Scientist: I have the target, plasmid stabilization protein from Flavobacterium sp., which may be only one domain of it, and a 69-residue minibinder to start from.

Target sequence: MEIIFMNSYLRALKKIKNADLILDLNKAIENVENAVTFSEILNVKKLSGFSNCYRIKVNNYRIGLVLDNNVITFVQFEHRKDIYKKFP

Starting binder sequence: QPNNRSIARLIRAYLSFLAYALDFLKSIAKAKKYFGGGDDDDDEDEVEEIFNSISDIAFDNLELEIKSQ

Predicted starting complex, target first:
Amino acid sequence: MEIIFMNSYLRALKKIKNADLILDLNKAIENVENAVTFSEILNVKKLSGFSNCYRIKVNNYRIGLVLDNNVITFVQFEHRKDIYKKFP
Amino acid sequence: QPNNRSIARLIRAYLSFLAYALDFLKSIAKAKKYFGGGDDDDDEDEVEEIFNSISDIAFDNLELEIKSQ
């Protein structure tokens, strides 16, 4: 699958200061990178009220994803309490 | 927009480096605590300050590597 990373996602990565979170995030990106189909991606849920928005669970954090025409865009990364203030 | 597995691998390398650096700095702080420097809030602040500096440099390099793709 094709993968795009938005600047909003990249900037969120600067804030990470927990080694276990860093390692689990690394595994989540690798899982997306190695997936042939979207259904192979672990810990995914679709967001209600939006046709193409999903999230991946990573510990107490969430990756905000948009899926369009077999292209996955990483839009945001934030704590579960805050992610839906910024994404979608 | 160009996107490929090379950008994902650059991000994963960056994250792996940060995990290593953080664990290393915490190991140094733990050694100082064991040898009689323990319970010093300044040691924890130093770890965080050094890690933040390393993280900023590493992130700037990541951005340059991505732009070069």

How does the starting design sit?

Colleague: Two binder helices lie against the target. On helix 1, Ile7, Ala8 and Ile11 cover target Phe5, and Ile11 also reaches target Leu10. Arg12 pairs with target Glu33 and bonds to target Asn26 through its backbone, while Ser16 makes another hydrogen bond to Asn26. Further along, Leu15, Ala19 and Leu22 pack among target Ala19, Ile22, Leu23, Leu25 and Asn26, with Leu22 also on Asn18. On helix 2, Phe51 lies on target Lys17, Asn52 hydrogen-bonds to Lys17, Phe59 covers target Leu10 and Lys14, and Ile66 touches Leu10. Everything here, structures and outcomes alike, is computed; no assay stands behind it.

Scientist: The first step is Asn3Val+Phe59Asp. Summarise its binding consequence for the target.

Colleague: Much reduced binding, by prediction, so the starting design remains the working design. Asn3 has no steady target contact, but Phe59 covers target Leu10 and Lys14. The model gives no reliable placement for the variant, so no new contacts can be read. A small acid probably can't replace the ring's cover on Leu10, even with a lysine nearby, though the two substitutions aren't separated.

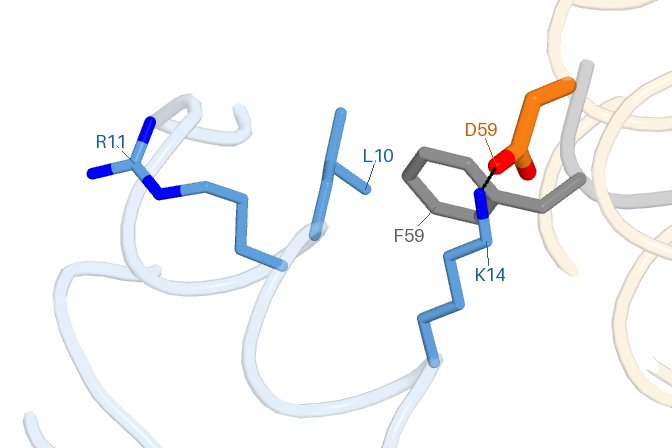
Close-up of binder Phe59Asp, with the old side chain gray, the new one orange, and target residues Leu10, Arg11 and Lys14 blue. Throughout, dashed lines are the polar contacts of just the one model drawn; the text goes by what most predictions agree on, which may be fewer bonds.

Scientist: Next, Ala8Met+Leu18His on helix 1. Is binding worse or better?

Colleague: Worse, the model predicts, and neither substitution is kept. Ala8 sits on target Phe5 and Glu33; Met8 spreads further, onto Ile3, Ile29 and Val32 as well. Leu18 only grazes target Ile22, whereas His18 packs on Lys14 and Ile22 and its side chain hydrogen-bonds to the backbone of Ile16. Meanwhile binder Leu22 loses target Asn18 and Ala19. The larger side chains may disturb how the helix rests, so local gains don't add up to a better whole.

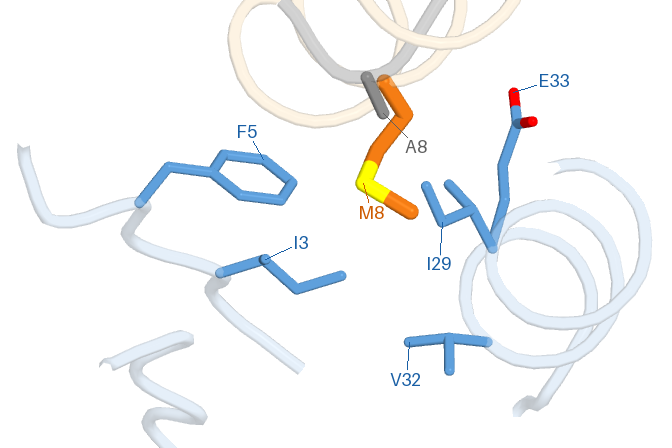
Close-up of binder Ala8Met, with target residues Ile3, Phe5, Ile29, Val32 and Glu33.

Scientist: Now Ala19Met+Phe51Asp, one substitution on each helix. Which direction does binding go?

Colleague: Sharply downward, as predicted, so the working design is unchanged. The binder's Ala19 packs on target Ile22 and Leu23, and Phe51 packs on target Lys17. The variant has no dependable pose to compare. Methionine is much bulkier than alanine, and aspartate gives up an aromatic surface; either could plausibly hurt, and the pair can't tell us which does.

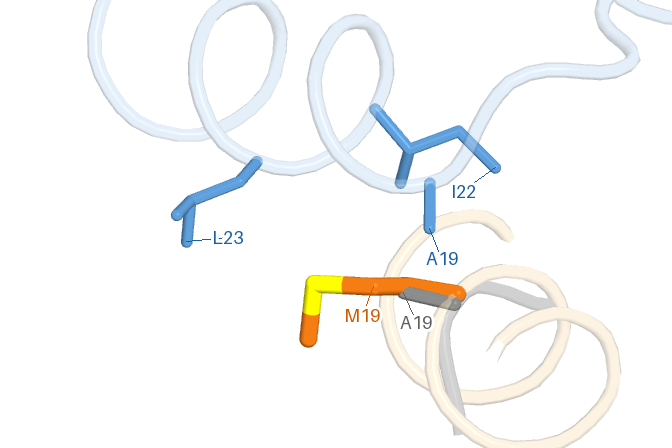
Close-up of binder Ala19Met, with target residues Ala19, Ile22 and Leu23.

Scientist: What's the binding outcome of Leu22Gly+Ser55Asp?

Colleague: A large predicted reduction; both are dropped. Leu22, near the end of helix 1, packs on target Asn18 and Ala19, while Ser55 on helix 2 makes only slight contact with target Lys14. Again the variant's pose can't be trusted. Glycine has no side chain to fill leucine's place and tends to loosen helices, which probably matters here, but Ser55Asp changes alongside it.

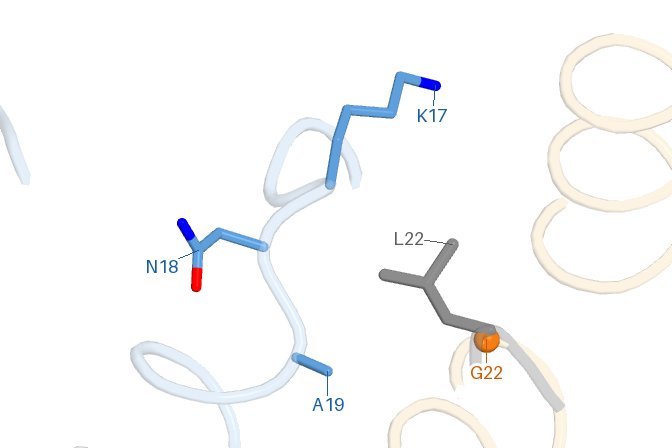
Close-up of binder Leu22Gly, with target residues Lys17, Asn18 and Ala19.

Scientist: The same position again, with Leu22Glu+Phe59Met. Summarise the consequence.

Colleague: Binding is predicted to be greatly reduced, and the working design stands. Leu22 gives up its greasy contact with target Asn18 and Ala19 for a charged chain, and Phe59 gives up its ring over Leu10 and Lys14 for a flexible methionine. No confident new contacts emerge. A charge is a likely poor match for Ala19, but the blame can't be divided between the two.

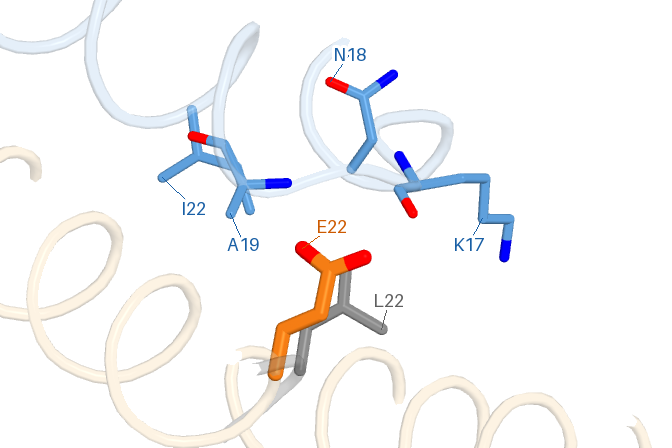
Close-up of binder Leu22Glu, with target residues Lys17, Asn18, Ala19 and Ile22.

Scientist: Then Leu22Phe by itself. Worse or better?

Colleague: Worse, in the prediction, and here the substitution stands alone, so the loss belongs to it. Phe22 still packs on target Ala19 but no longer on Asn18. Being greasy isn't enough; the broader, rigid ring seems to fit this spot less well than leucine. Leu22 stays.

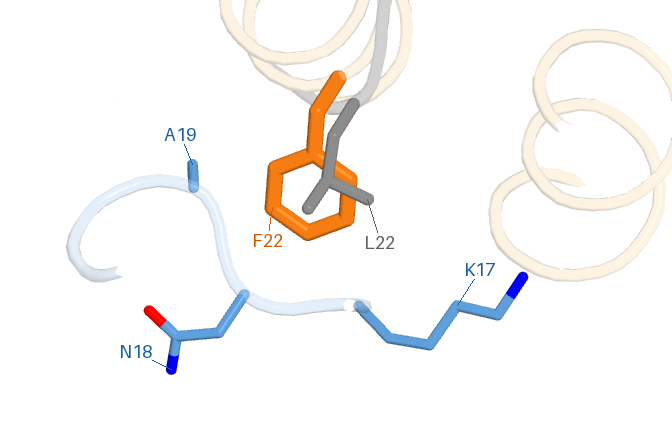
Close-up of binder Leu22Phe, with target residues Lys17, Asn18 and Ala19.

Scientist: Asn4His+Asp23Ile, towards either end of helix 1. Which direction?

Colleague: Upward: binding is predicted to improve, and both substitutions go into the working design. Asn4 only brushes target Ile3, while His4 packs on target Glu2. Asp23 hardly meets target Ala19, while Ile23 packs on it. Replacing a charge with a greasy side chain beside an alanine is a sensible match, but the two gains come together and can't be ranked.

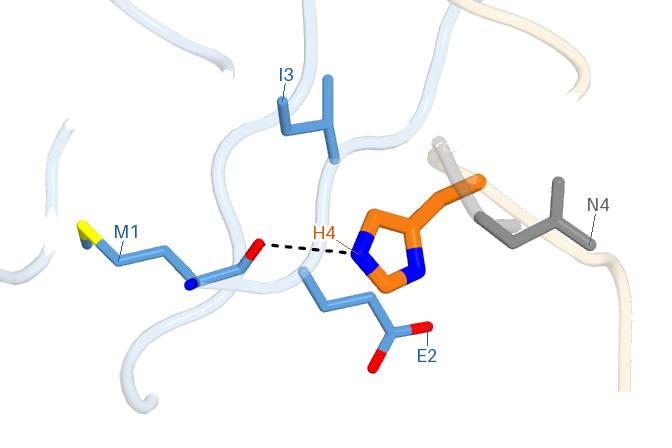
Close-up of binder Asn4His, with target residues Met1, Glu2 and Ile3.

Scientist: What's the outcome of Tyr14Phe+Ser16Ala+Phe59Tyr?

Colleague: A large reduction, according to the prediction, and none of the three is carried forward. Phe14 loses Tyr14's light contact with target Leu13 and Lys14. Ala16 can't make Ser16's hydrogen bond to target Asn26. Tyr59 keeps Lys14 but trades Leu10 for Leu13. Arg12 gains a salt bridge with target Glu30, which evidently doesn't rescue the design. The lost hydrogen bond is a likely contributor, though not an isolated one.

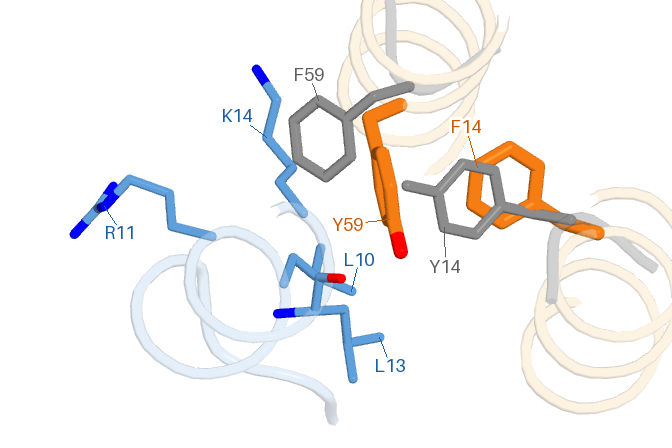
Close-up of binder Phe59Tyr and Tyr14Phe, with target residues Leu10, Arg11, Leu13 and Lys14.

Scientist: Phe51His, alone on helix 2. Summarise the consequence.

Colleague: Reduced binding is predicted, and Phe51 is retained. Phe51 packs on target Lys17; His51 makes only glancing contact with Lys17 and Ile16. The smaller, more polar ring probably covers the lysine's long chain less well.

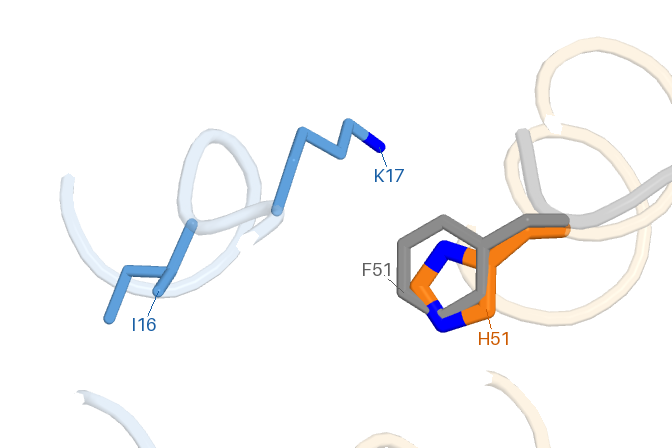
Close-up of binder Phe51His, with target residues Ile16 and Lys17.

Scientist: Ser16Met+Ala19Val, side by side on helix 1. Is binding worse or better?

Colleague: Worse, by prediction; the working design keeps Ser16 and Ala19. Met16 packs on target Leu23 and Asn26 but gives up the hydrogen bond to Asn26. Val19 holds target Ile22 and Leu23 but leaves target Ala19. Elsewhere, Leu18 gains Ile22, but Leu22 loses Asn18, Ile23 loses Ala19, and Asp56 loses its salt bridge with Lys14. The added bulk may push the helix out of its best seat, though either substitution could be responsible.

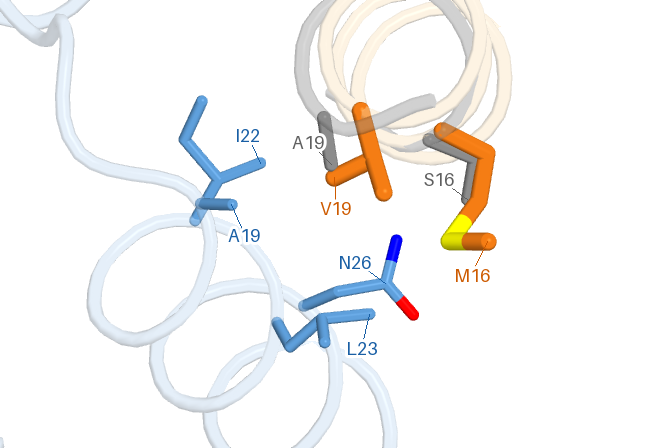
Close-up of binder Ala19Val and Ser16Met, with target residues Ala19, Ile22, Leu23 and Asn26.

Scientist: Ile11Val, a small trim in the middle of helix 1. Which direction?

Colleague: Upward, the model predicts, and Val11 joins the working design. Val11 keeps target Phe5 but loses Leu10. In return, Arg12 forms a salt bridge with target Glu30 and Leu15 packs on target Leu13. The slightly smaller side chain may let its neighbours settle closer, but that is inferred from contacts that shift together.

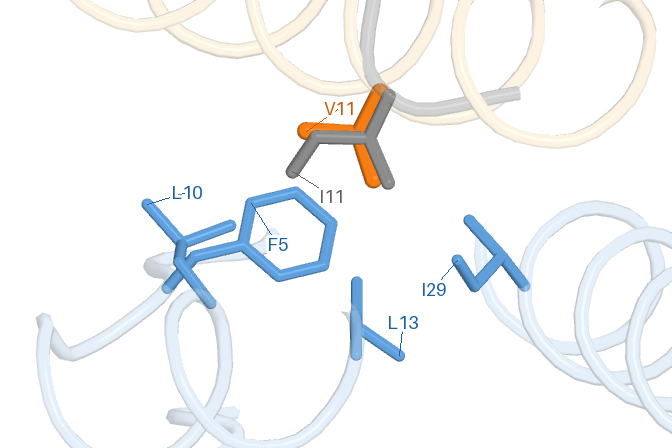
Close-up of binder Ile11Val, with target residues Phe5, Leu10, Leu13 and Ile29.

Scientist: What's the outcome of Ser6Ile+Glu63Gln?

Colleague: A predicted improvement, and both are carried forward. Position 6 has no steady target contact before or after. Glu63 has none either, but Gln63 hydrogen-bonds to target Asn7. His4 also gains target Ile4, and Val11 regains Leu10. A neutral amide partners well with asparagine, so Gln63 is a plausible source of the gain, but Ser6Ile can't be ruled out.

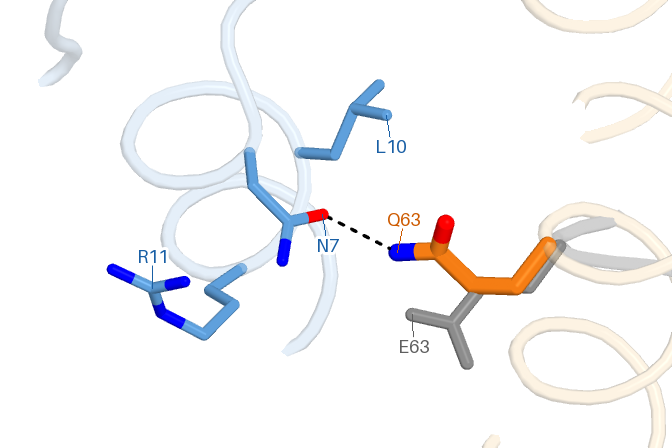
Close-up of binder Glu63Gln, with target residues Asn7, Leu10 and Arg11.

Scientist: Phe51Tyr+Ser55Met, both on helix 2. Summarise the consequence.

Colleague: Essentially unaltered binding is predicted, so the working design stays as it is. Tyr51 still packs on target Lys17, and Met55 now packs on Lys14 where Ser55 just grazes it. Against that, Arg12 loses a hydrogen bond to Asn26 and Leu15 loses Leu13. These changes may offset one another. Tyrosine keeps the aromatic ring, which fits with its being tolerated here.

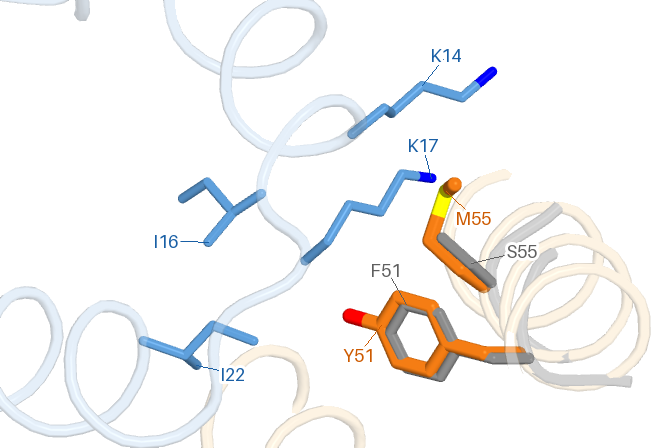
Close-up of binder Phe51Tyr and Ser55Met, with target residues Lys14, Ile16, Lys17 and Ile22.

Scientist: Arg12Glu+Leu22Trp. Worse or better?

Colleague: Far worse, in the prediction; neither is kept. Arg12 has salt bridges with target Glu30 and Glu33, and Glu12 puts a like charge beside both, which should repel. Its backbone hydrogen bond to Asn26 survives. Trp22 keeps Lys17 but loses Asn18 and Ala19, and Ala8 comes off Phe5 and Glu33. New contacts from Glu48 to Lys17 and from Ser55 to the backbone of Lys14 don't compensate.

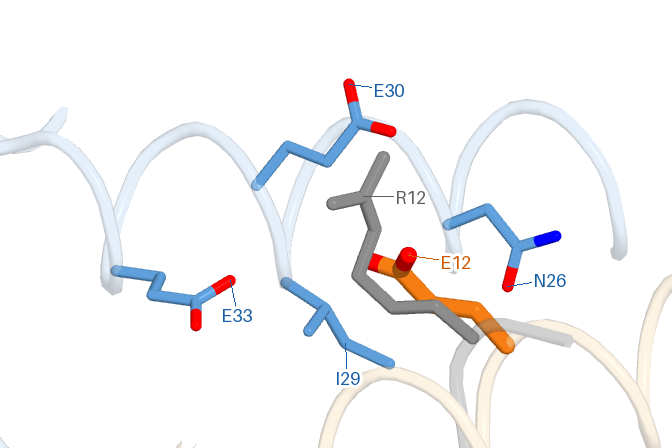
Close-up of binder Arg12Glu, with target residues Asn26, Ile29, Glu30 and Glu33.

Scientist: Gln1Asn, at the very start of the chain. Which direction?

Colleague: No clear direction; predicted binding is about the same, and Gln1 stays for now. Asn1 gains a hydrogen bond from its backbone to target Glu2, but His4 loses its own hydrogen bond to Glu2 and its packing on Ile4. The exchange looks roughly even.

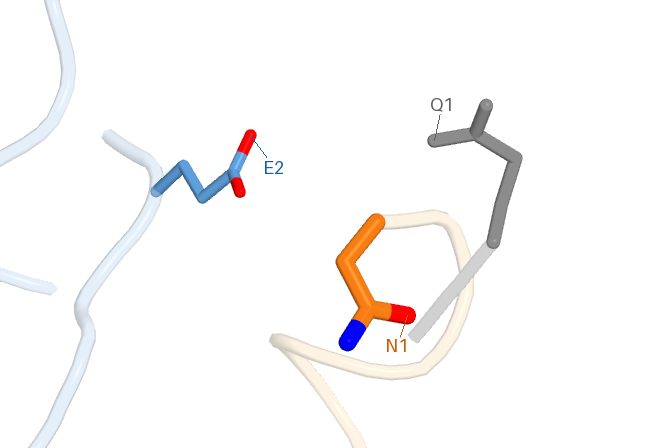
Close-up of binder Gln1Asn, with the old binder laid onto the new pose and target residue Glu2.

Scientist: What's the outcome of Leu15Ile+Leu22Ile?

Colleague: A large predicted reduction, so both leucines remain. Ile15 keeps target Leu13 and Asn26 but loses Ile22 and Leu25. Ile22 keeps Ala19 and gains Leu23, but loses Lys17 and Asn18. Arg12 also loses its backbone hydrogen bond to Asn26. Isoleucine is as greasy as leucine but differently shaped, so shape probably matters here, at one position or both.

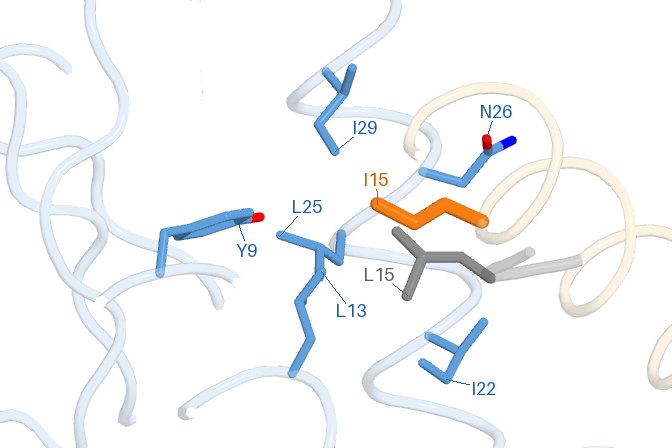
Close-up of binder Leu15Ile, with target residues Tyr9, Leu13, Ile22, Leu25, Asn26 and Ile29.

Scientist: Gln1Asn again, now as Gln1Asn+Ala8Thr+Asp43Ile. Summarise the consequence.

Colleague: Enhanced binding is predicted, and all three enter the working design. Asn1 again makes its backbone hydrogen bond to Glu2. Thr8 keeps the contacts of Ala8, target Phe5 and Glu33, and position 43 has no steady target contact either way. Since Gln1Asn alone changes little, the gain probably needs one or both of the others, but the contacts don't show how.

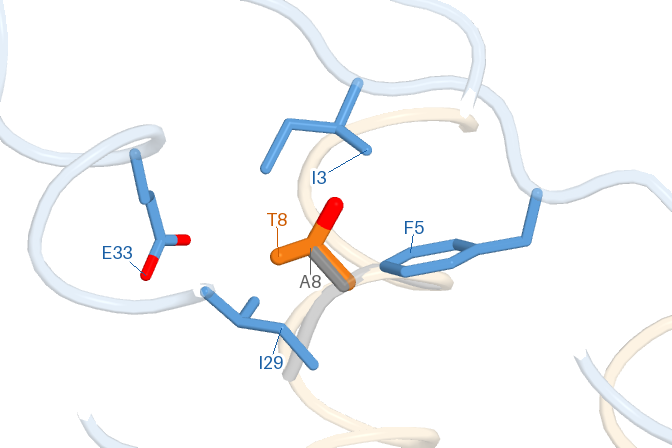
Close-up of binder Ala8Thr, with target residues Ile3, Phe5, Ile29 and Glu33.

Scientist: Where does that leave the working design?

Colleague: It is the best of the series, predicted to bind far better than the start. It carries Gln1Asn, Asn4His, Ser6Ile, Ala8Thr, Ile11Val, Asp23Ile, Asp43Ile and Glu63Gln.

Final binder sequence: NPNHRIITRLVRAYLSFLAYALIFLKSIAKAKKYFGGGDDDDIEDEVEEIFNSISDIAFDNLQLEIKSQ

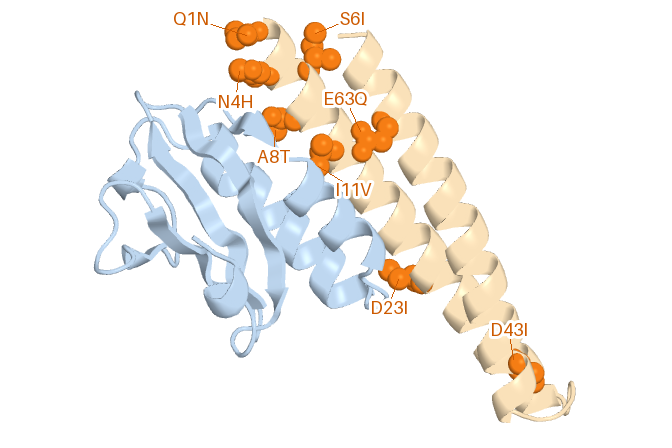
The whole final complex, with the target pale blue, the binder pale orange, and side chains that differ from the start shown as orange spheres.

Scientist: So what does this target want from a binder?

Colleague: The predictions favor a helix with a greasy stripe and one well-placed positive charge. Leucine is the best choice seen at position 22, against target Lys17, Asn18 and Ala19: phenylalanine alone is worse, and glycine, glutamate, tryptophan and isoleucine all appear in losing pairs. Leu15 also looks worth keeping, on thinner evidence. Arg12 suits the acidic pair Glu30 and Glu33, so avoid a negative charge there. Keep Ser16 for its bond to Asn26 and a small alanine at 19, though the replacements at both are tested only in combination.

On helix 2, position 51 wants an aromatic ring over Lys17: tyrosine is tolerated beside Ser55Met, while histidine alone is worse. Phe59 belongs over Leu10 and Lys14, since every combination that replaces it falls far. At the edges, His4 near Glu2, Ile23 on Ala19 and Gln63 by Asn7 all arrive in improving pairs, so they are reasonable choices rather than proven causes. Val11 has firmer support, because it improves the prediction alone. Above all, avoid judging a substitution by its new contacts only; several losing designs gain some while losing others along the same helix.